# Mutating a minibinder against a nuclear pore complex subunit

Our target was a nuclear pore complex subunit from a Bacteroidota bacterium: MDNLIIESTVKTPEVKLNSNGFLEISGKSIPENSIAFYQPLYAWLDNYATNPAAKTELKISLEYFNTSSSKCLLDVLRKLDVLNKSGKSSVSVTWYYEDGDDDMLEAGDDYKSLVPLPFSFMKV

We started from this minibinder: MVTEEDVEYVRRMAEEMDEFLDDPPDDEDRKLFFKALRLLLLFLAMYDYIEESDSDEEDEEALDRLYDKAQDAVAEALERRRRKESQ

Predicted structure:
């Protein structure tokens, strides 16, 4: 299957979803229509889950995200949770946050508490 | 256990926090209302997921914890507003 590559803009993150299992969402996520922005990620993940890599590693490195992106990000994580529970792929998440950004660290911890995926936190 | 009344409370509070974010008094208020709104919306998303899927006990426990955390955030935001209105 093809990789999903979305270049960042002032309002939307860079997205790199690679069929080899390396997944990345980075930058700022304040899209005017979060559902429309994240829909390609959902479609890609649904297809990827039919024949995934043995290991799936998601890097989340967001400087900021708006409240509508919060739901969309949870949906990404829930699709990965389904994949992990299926046994087809070992899924892990690395949540990056800037030193001193307590709000972003707390947000990552909130997601860790909502999905039973292994989370690692990396200060940048 | 989360009840239908709890879900309606969360919907009302999310609308109220969203209205405050349209015209926040200062940056500290904006941060508190934003955090409260984020947690309320995550609660609603998690609730919808549990209703639509074969959820397990851990999902329902996570929803309960999220509800408590959202209520704490709302209480903090509303308490700050009350103090400013008294000044």
């Amino acid at each position: 299957m093809d990789n999903l590559i979305i270049e960042s803009t002032v309002k939307t993150p860079e997205v790199k979803l690679n069929s080899n299992g390396f997944l990345e969402i980075s930058g700022k996520s304040i899209p005017e229509n979060s559902i429309a922005f994240y829909q390609p990620l959902y479609a890609w993940l649904d297809n990827y889950a039919t024949n995934p890599a043995a290991k799936t590693e998601l890097k989340i490195s967001l400087e900021y995200f708006n409240t509508s992106s919060s739901k969309c990000l949870l949906d990404v994580l829930r699709k990965l949770d389904v994949l992990n529970k299926s046994g087809k792929s070992s899924v892990s998440v690395t949540w990056y946050y800037e030193d001193g950004d307590d709000d972003m660290l707390e947000a990552g911890d909130d997601y860790k508490s909502l999905v039973p995926l292994p989370f690692s936190f990396m200060k940048v | 256990m989360v009840t239908e009344e709890d879900v309606e409370y969360v919907r009302r509070m999310a609308e109220e926090m969203d209205e405050f974010l349209d015209d926040p008094p200062d940056d500290e208020d904006r941060k508190l209302f934003f955090k409260a709104l984020r947690l309320l919306l995550l609660f609603l998303a998690m609730y919808d997921y549990i209703e639509e899927s074969d959820s397990d006990e851990e999902d329902e426990e996570a929803l309960d914890r999220l509800y408590d955390k959202a209520q704490d955030a709302v209480a903090e935001a509303l308490e700050r507003r009350r103090r400013k209105e008294s000044q």

Every structure and change in binding that follows was predicted by computer, and none was measured.

## Lysine 35 to leucine, leucine 42 to isoleucine

This mutant was predicted to be severely damaging relative to its parent, the starting design. In the parent's second helix, Lys35 formed a salt bridge with target Glu106, while Leu42 rested against target Leu74 and Tyr111. The mutant could not be placed reliably, so lost charge and altered shape both remained possible causes.

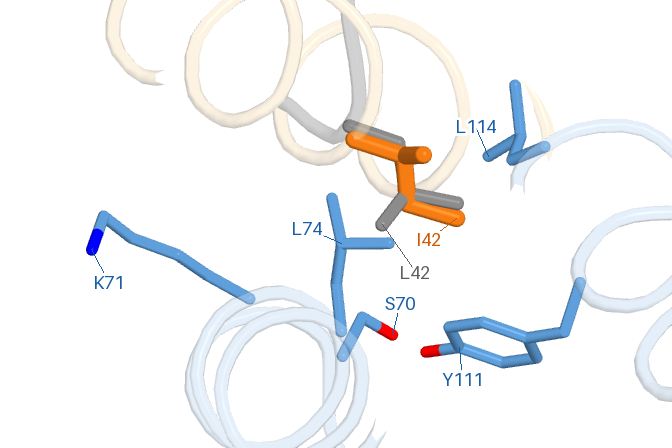
Leucine 42 (gray) to isoleucine (orange), overlaid on the parent's pose, with target residues including Leu74 and Tyr111 in blue. These views use one predicted model apiece and draw its polar contacts as dashes; some don't hold up in repeat predictions, and the text doesn't count them.

## Lysine 35 to serine, lysine 69 to tyrosine

The prediction here was also very damaging. Binder Lys35 had paired with target Glu106, and Lys69, on the third helix, with target Asp110. No dependable complex emerged, perhaps because two positive charges facing an acidic patch had gone.

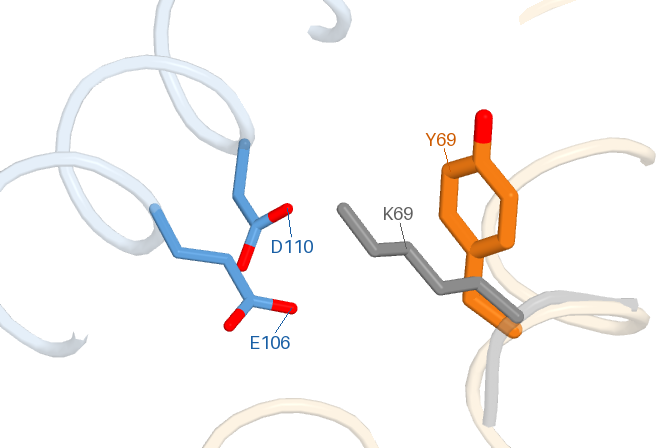
Lysine 69 to tyrosine, overlaid on the parent's pose, near target Glu106 and Asp110.

## Tyrosine 49 to asparagine

This mutation was predicted to be tolerated, but without a gain we kept the parent. The second-helix tyrosine had leaned on target Arg78, which asparagine only grazed. New contacts, from binder Met46 to that arginine and binder Leu39 to target Asp110, may have compensated.

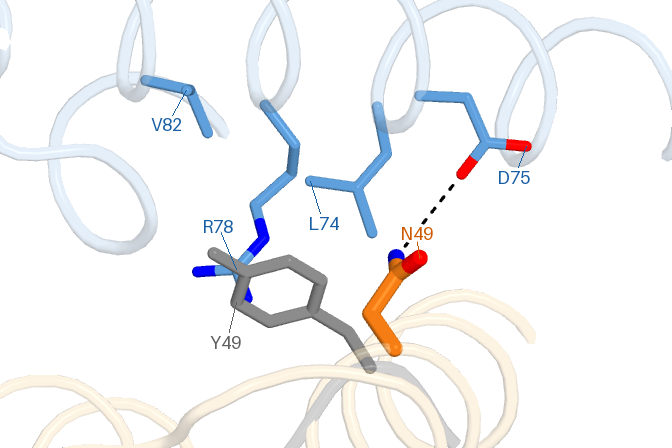
Tyrosine 49 to asparagine, beside target Leu74, Asp75 and Arg78.

## Phenylalanine 34 to threonine, methionine 46 to tryptophan

Together, these were predicted to be neutral. Threonine gave up most of the phenylalanine's contact with target Asn66 and Thr67. Farther along the helix, tryptophan pressed against target Arg78, Leu114 and Val115, where methionine had made little contact. One change may have offset the other.

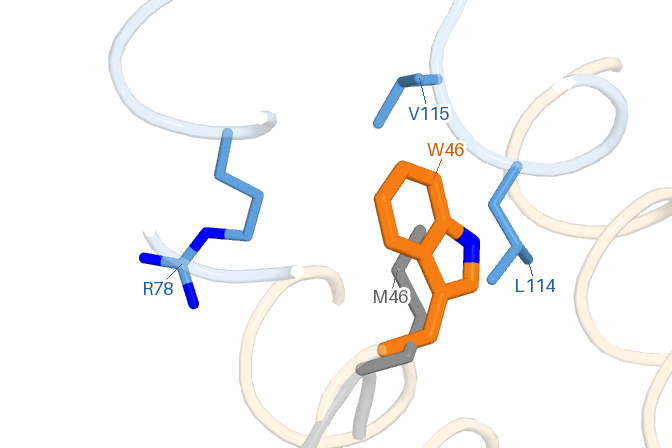
Methionine 46 to tryptophan, with target Arg78, Leu114 and Val115.

## Leucine 41 to methionine

Predicted binding was essentially unchanged. Binder Leu41 had only brushed target Thr67, and methionine found no lasting partner, so there seemed to be little at stake.

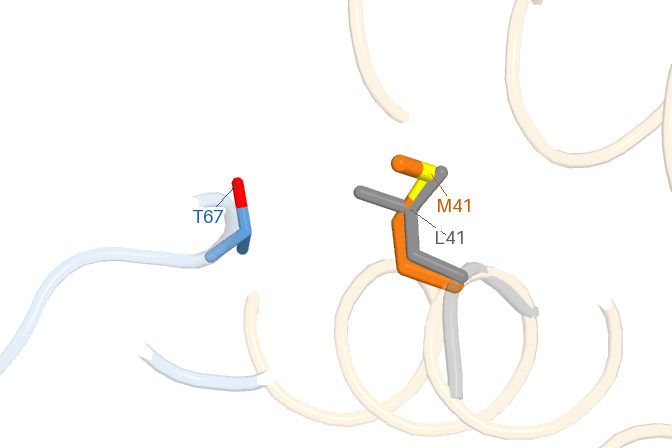
Leucine 41 to methionine, near target Thr67.

## Phenylalanine 34 to aspartate, tyrosine 49 to isoleucine

This pair came out as tolerated in the prediction. Aspartate let go of target Asn66 and Thr67, and binder Arg38 lost contact with target Ser70. Isoleucine, though, lay against target Leu74 and Arg78, suggesting that a smaller hydrophobic side chain could stand in for tyrosine.

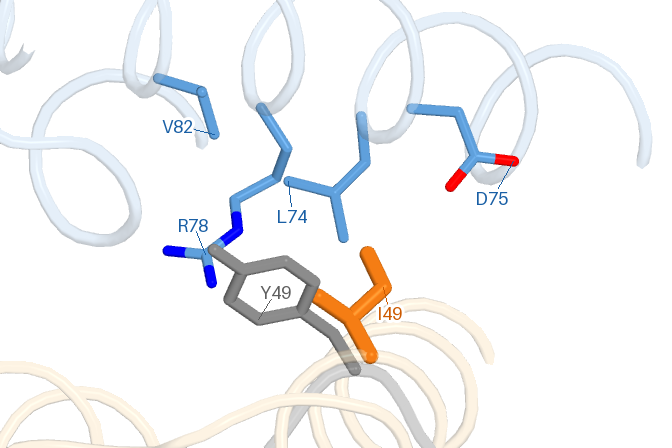
Tyrosine 49 to isoleucine, among target Leu74, Asp75 and Arg78.

## Tyrosine 49 to isoleucine, aspartate 59 to glutamine

This combination was predicted to be highly damaging, and it yielded no trustworthy pose. We had just seen the isoleucine tolerated, so suspicion fell on the glutamine. Yet Asp59, on the binder's third helix, had scarcely reached target Lys85, and the contacts left so large a loss unexplained.

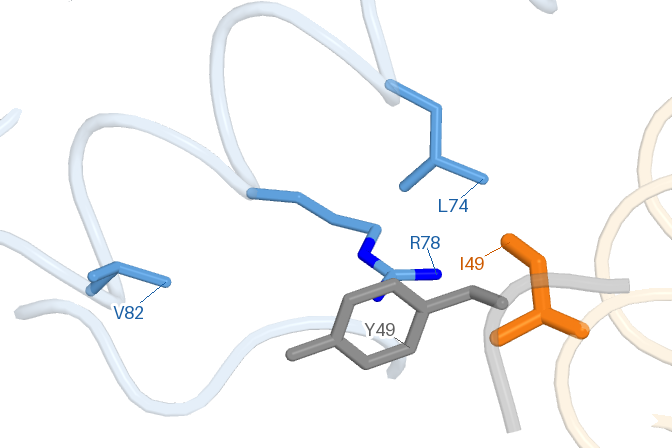
Tyrosine 49 to isoleucine, with target Leu74, Arg78 and Val82.

## Lysine 31 to arginine, tyrosine 49 to isoleucine

The predicted effect was neutral, and the starting design remained the parent. On the second helix, arginine turned a faint contact with target Asp103 into a salt bridge, while isoleucine again met target Leu74 and Arg78. Notice that the extra contacts brought no net advantage.

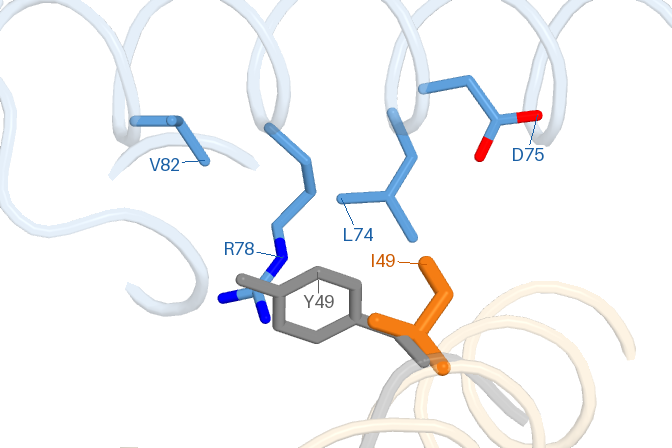
Tyrosine 49 to isoleucine, facing target Leu74 and Arg78.

## Arginine 38 to aspartate, tyrosine 49 to lysine

These mutations were predicted to be severely damaging. Binder Arg38 had lain against target Ser70 and Ala107 and formed a salt bridge with target Asp110. Without a reliable pose we could only infer repulsion, with aspartate facing that acid and lysine approaching target Arg78.

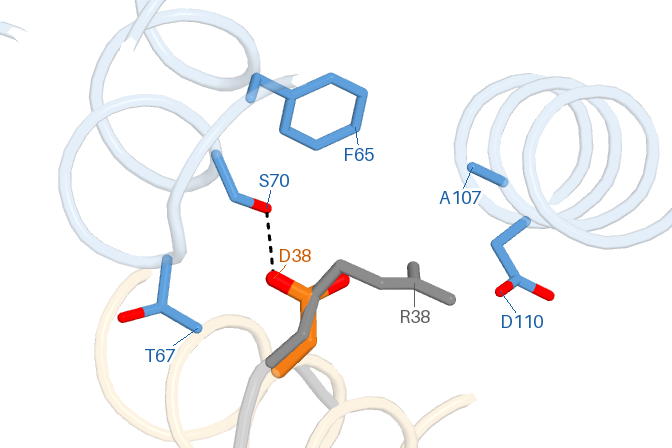
Arginine 38 to aspartate, near target Ser70, Ala107 and Asp110.

## Phenylalanine 34 to asparagine

By prediction, this swap was tolerated. The ring's packing against target Asn66 and Thr67 gave way to glancing contacts with target Tyr64 and Thr67. As threonine and aspartate had suggested, this parent apparently did not need the ring.

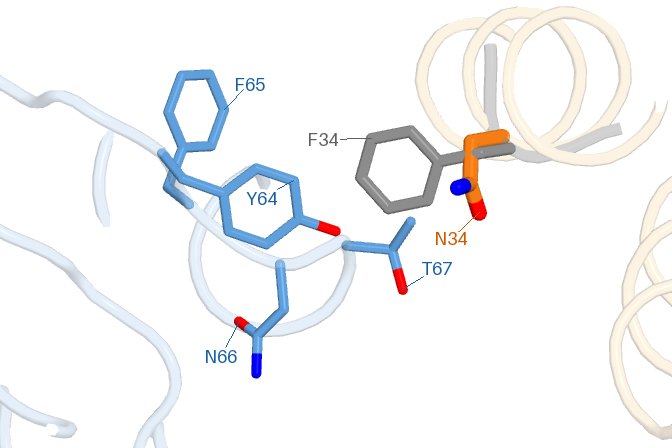
Phenylalanine 34 to asparagine, beside target Tyr64, Asn66 and Thr67.

## Tyrosine 49 to glutamate, lysine 69 to arginine

A strongly damaging effect was predicted, with no credible pose. Arginine preserved the charge that had paired with target Asp110, though in a different shape. Glutamate replaced the ring against target Arg78 and might have been repelled by target Asp75 nearby. Either mutation could have been responsible.

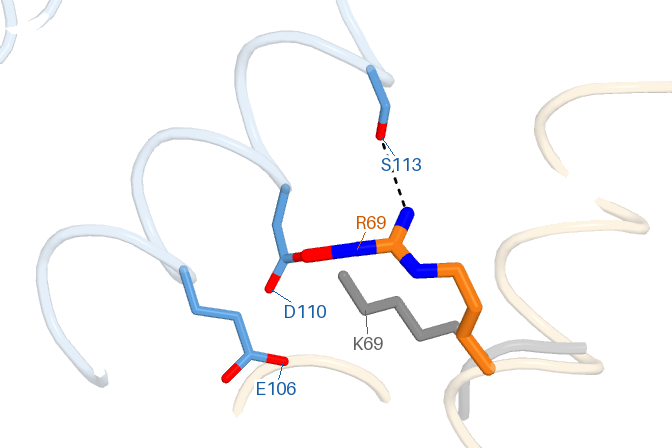
Lysine 69 to arginine, with target Glu106, Asp110 and Ser113.

## Tyrosine 9 to arginine, alanine 45 to glutamine

This mutant was predicted to be advantageous and became the parent. Position 9, on the binder's first helix, had no lasting target contact before or after. On the second helix, alanine had simply touched target Lys71. The longer, polar glutamine packed against target Lys71 and Leu74 and hydrogen-bonded to that lysine's backbone and to target Asp75.

Binder Leu41 also gained contact with target Lys71, and binder Tyr49 with target Leu74 and Asp75. Glutamine therefore looked the likelier contributor, although it was never tried alone.

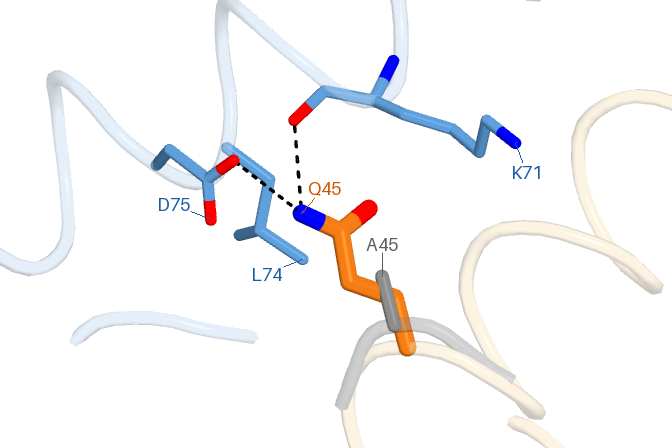
Alanine 45 to glutamine, among target Lys71, Leu74 and Asp75.

## Leucine 42 to alanine, lysine 69 to histidine

Against the new parent, this pair was predicted to be very damaging, and its placement was uncertain. Alanine was probably too short to cover target Leu74 and Leu114 as leucine had. Histidine, being mostly uncharged, would be a poor substitute in the salt bridge to target Asp110.

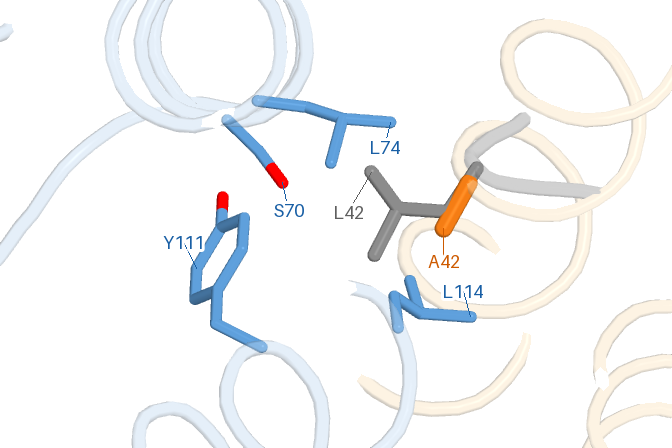
Leucine 42 to alanine, overlaid on the parent's pose, near target Leu74 and Leu114.

## Phenylalanine 34 to isoleucine, leucine 37 to isoleucine

The two isoleucines were predicted to be damaging. Binder Ile37 still met target Thr67, but Ile34 lost the ring's packing and merely skimmed target Tyr64 and Thr67. Because the earlier parent had tolerated losing that ring, these contacts did not readily explain the decline.

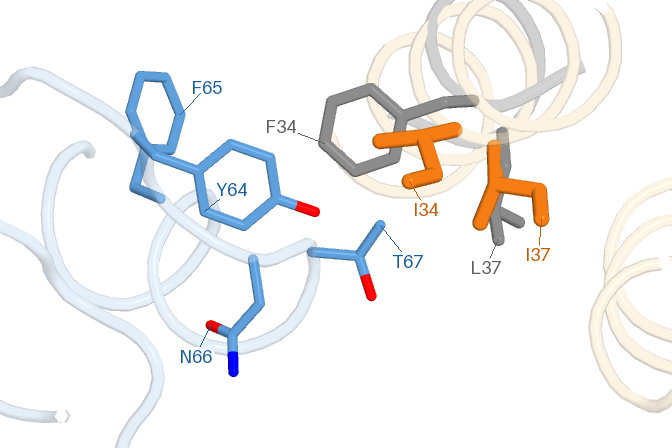
Phenylalanine 34 and leucine 37, each to isoleucine, beside target Tyr64, Asn66 and Thr67.

## Lysine 31 to arginine

On its own, this mutation was predicted to be advantageous, and we carried it forward. Lysine had hardly reached target Asp103, whereas arginine, with its longer reach and broad charged tip, packed against it and formed a salt bridge. That bridge had brought no net gain earlier, alongside binder Ile49, so its value apparently depended on the surrounding sequence.

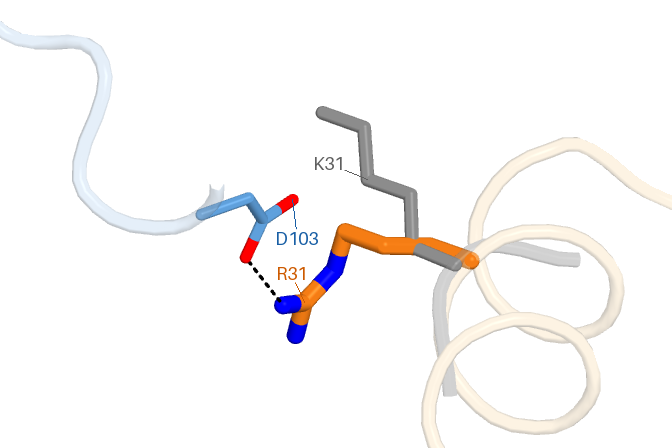
Lysine 31 to arginine, facing target Asp103.

## Arginine 38 to tyrosine, leucine 41 to tyrosine

These were predicted to be highly damaging. Binder Tyr41 kept the leucine's contacts with target Thr67 and Lys71. Binder Tyr38 still lay against target Phe65 and Ala107, but offered target Asp110 a hydrogen bond in place of a salt bridge. Lost charge was a plausible cause, though added bulk might also have mattered.

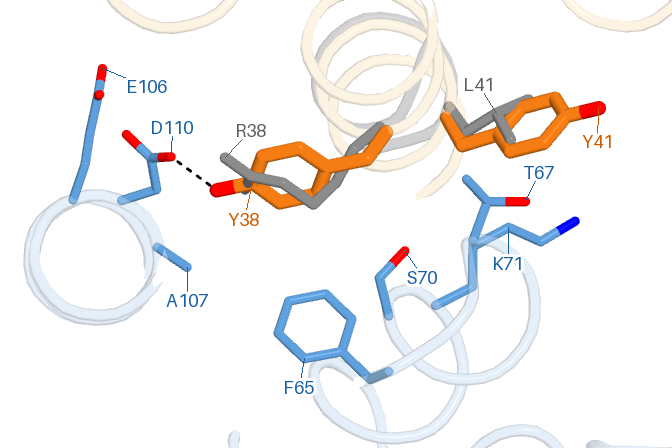
Arginine 38 and leucine 41, each to tyrosine, with target Phe65, Lys71 and Asp110.

## Lysine 35 to isoleucine, arginine 38 to glutamate

The predicted outcome was severely damaging, with no convincing complex. The mutations removed positive partners of target Glu106 and Asp110 and introduced an acid, which probably turned attraction into repulsion.

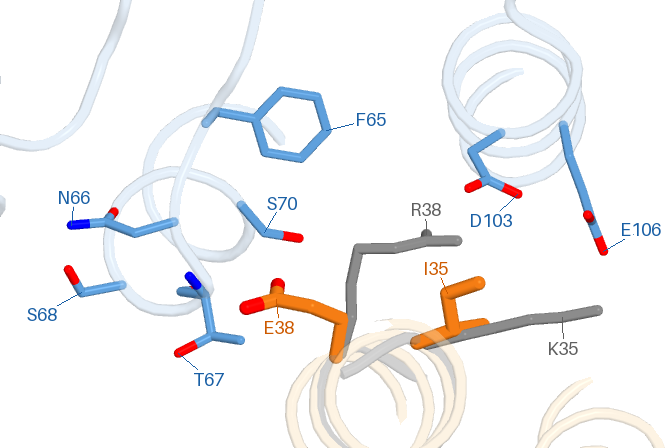
Lysine 35 to isoleucine and arginine 38 to glutamate, overlaid on the parent's pose, near target Phe65 and Glu106.

## Methionine 46 to tyrosine, alanine 62 to lysine

This pair, predicted to be advantageous, gave us a new parent. Methionine had contacted target Leu74, while tyrosine settled against target Leu114. On the third helix, lysine only grazed target Ser113 and Leu114, as alanine had. Binder Lys69 also gained a salt bridge to target Glu106. The shifted packing and added bridge may both have helped, but neither mutation was isolated.

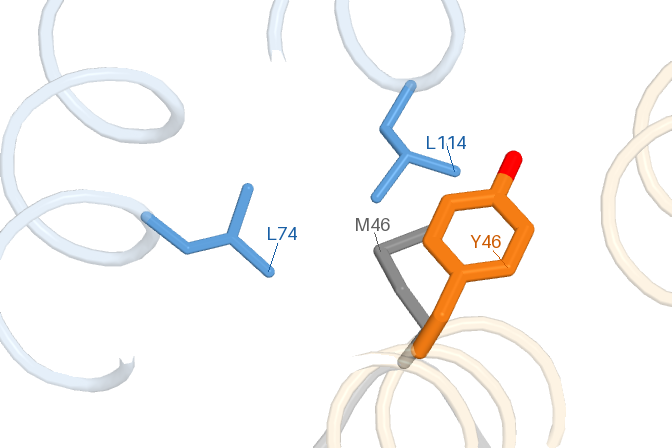
Methionine 46 to tyrosine, with target Leu74 and Leu114.

## Lysine 35 to tyrosine, arginine 38 to phenylalanine

The prediction was strongly damaging. Phenylalanine made broad contact with target Phe65, Ser70, Ala107, Asp110 and Tyr111, and tyrosine touched target Glu106 and hydrogen-bonded to target Asp110. But both positions lost their salt bridges, suggesting that aromatic packing could not replace charge here.

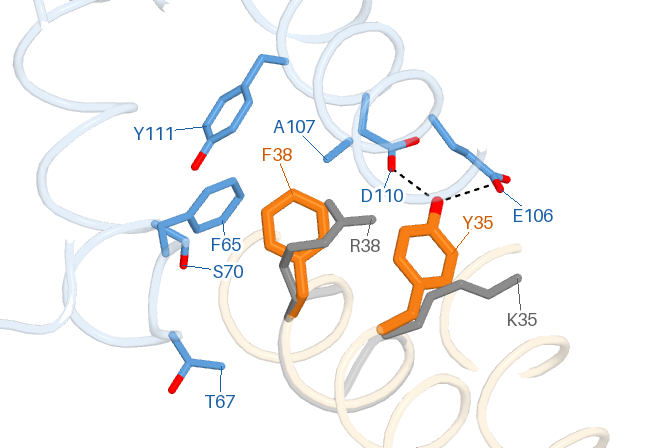
Lysine 35 to tyrosine and arginine 38 to phenylalanine, among target Phe65, Glu106 and Asp110.

## What this target wanted from a binder

Our best design carried tyrosine 9 to arginine, lysine 31 to arginine, alanine 45 to glutamine, methionine 46 to tyrosine and alanine 62 to lysine. Together, these were predicted to be highly advantageous over the start.

Here was its sequence: MVTEEDVERVRRMAEEMDEFLDDPPDDEDRRLFFKALRLLLLFLQYYDYIEESDSDEEDEEKLDRLYDKAQDAVAEALERRRRKESQ

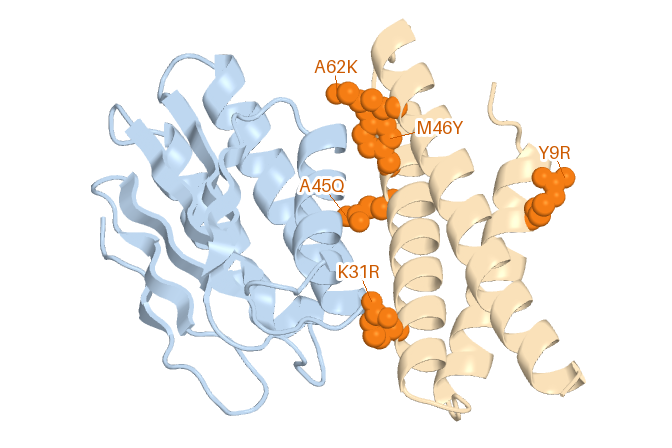
The final complex, with the target pale blue, the binder pale orange and the mutated side chains as orange spheres.

So what should you take away? The predictions favored positive charge along the target's acidic patch, with binder Arg31 at target Asp103, binder Lys35 at target Glu106, binder Arg38 at target Asp110, and binder Lys69 bridging those last two acids.

They also favored hydrophobic cover, from binder Leu42 on target Leu74 and from binder Tyr46 and Leu66 on target Leu114, alongside a glutamine at 45 that hydrogen-bonded to target Asp75 and the Lys71 backbone. Binder Phe34, Leu37, Leu41 and Tyr49 completed the packing, with positions 34, 41 and 49 accepting some substitutions in the starting design.

The predictions argued against acidic or aromatic residues at binder position 38, uncharged ones at 35 or 69, and a shortened or reshaped side chain at 42, though each of those warnings came from paired mutations.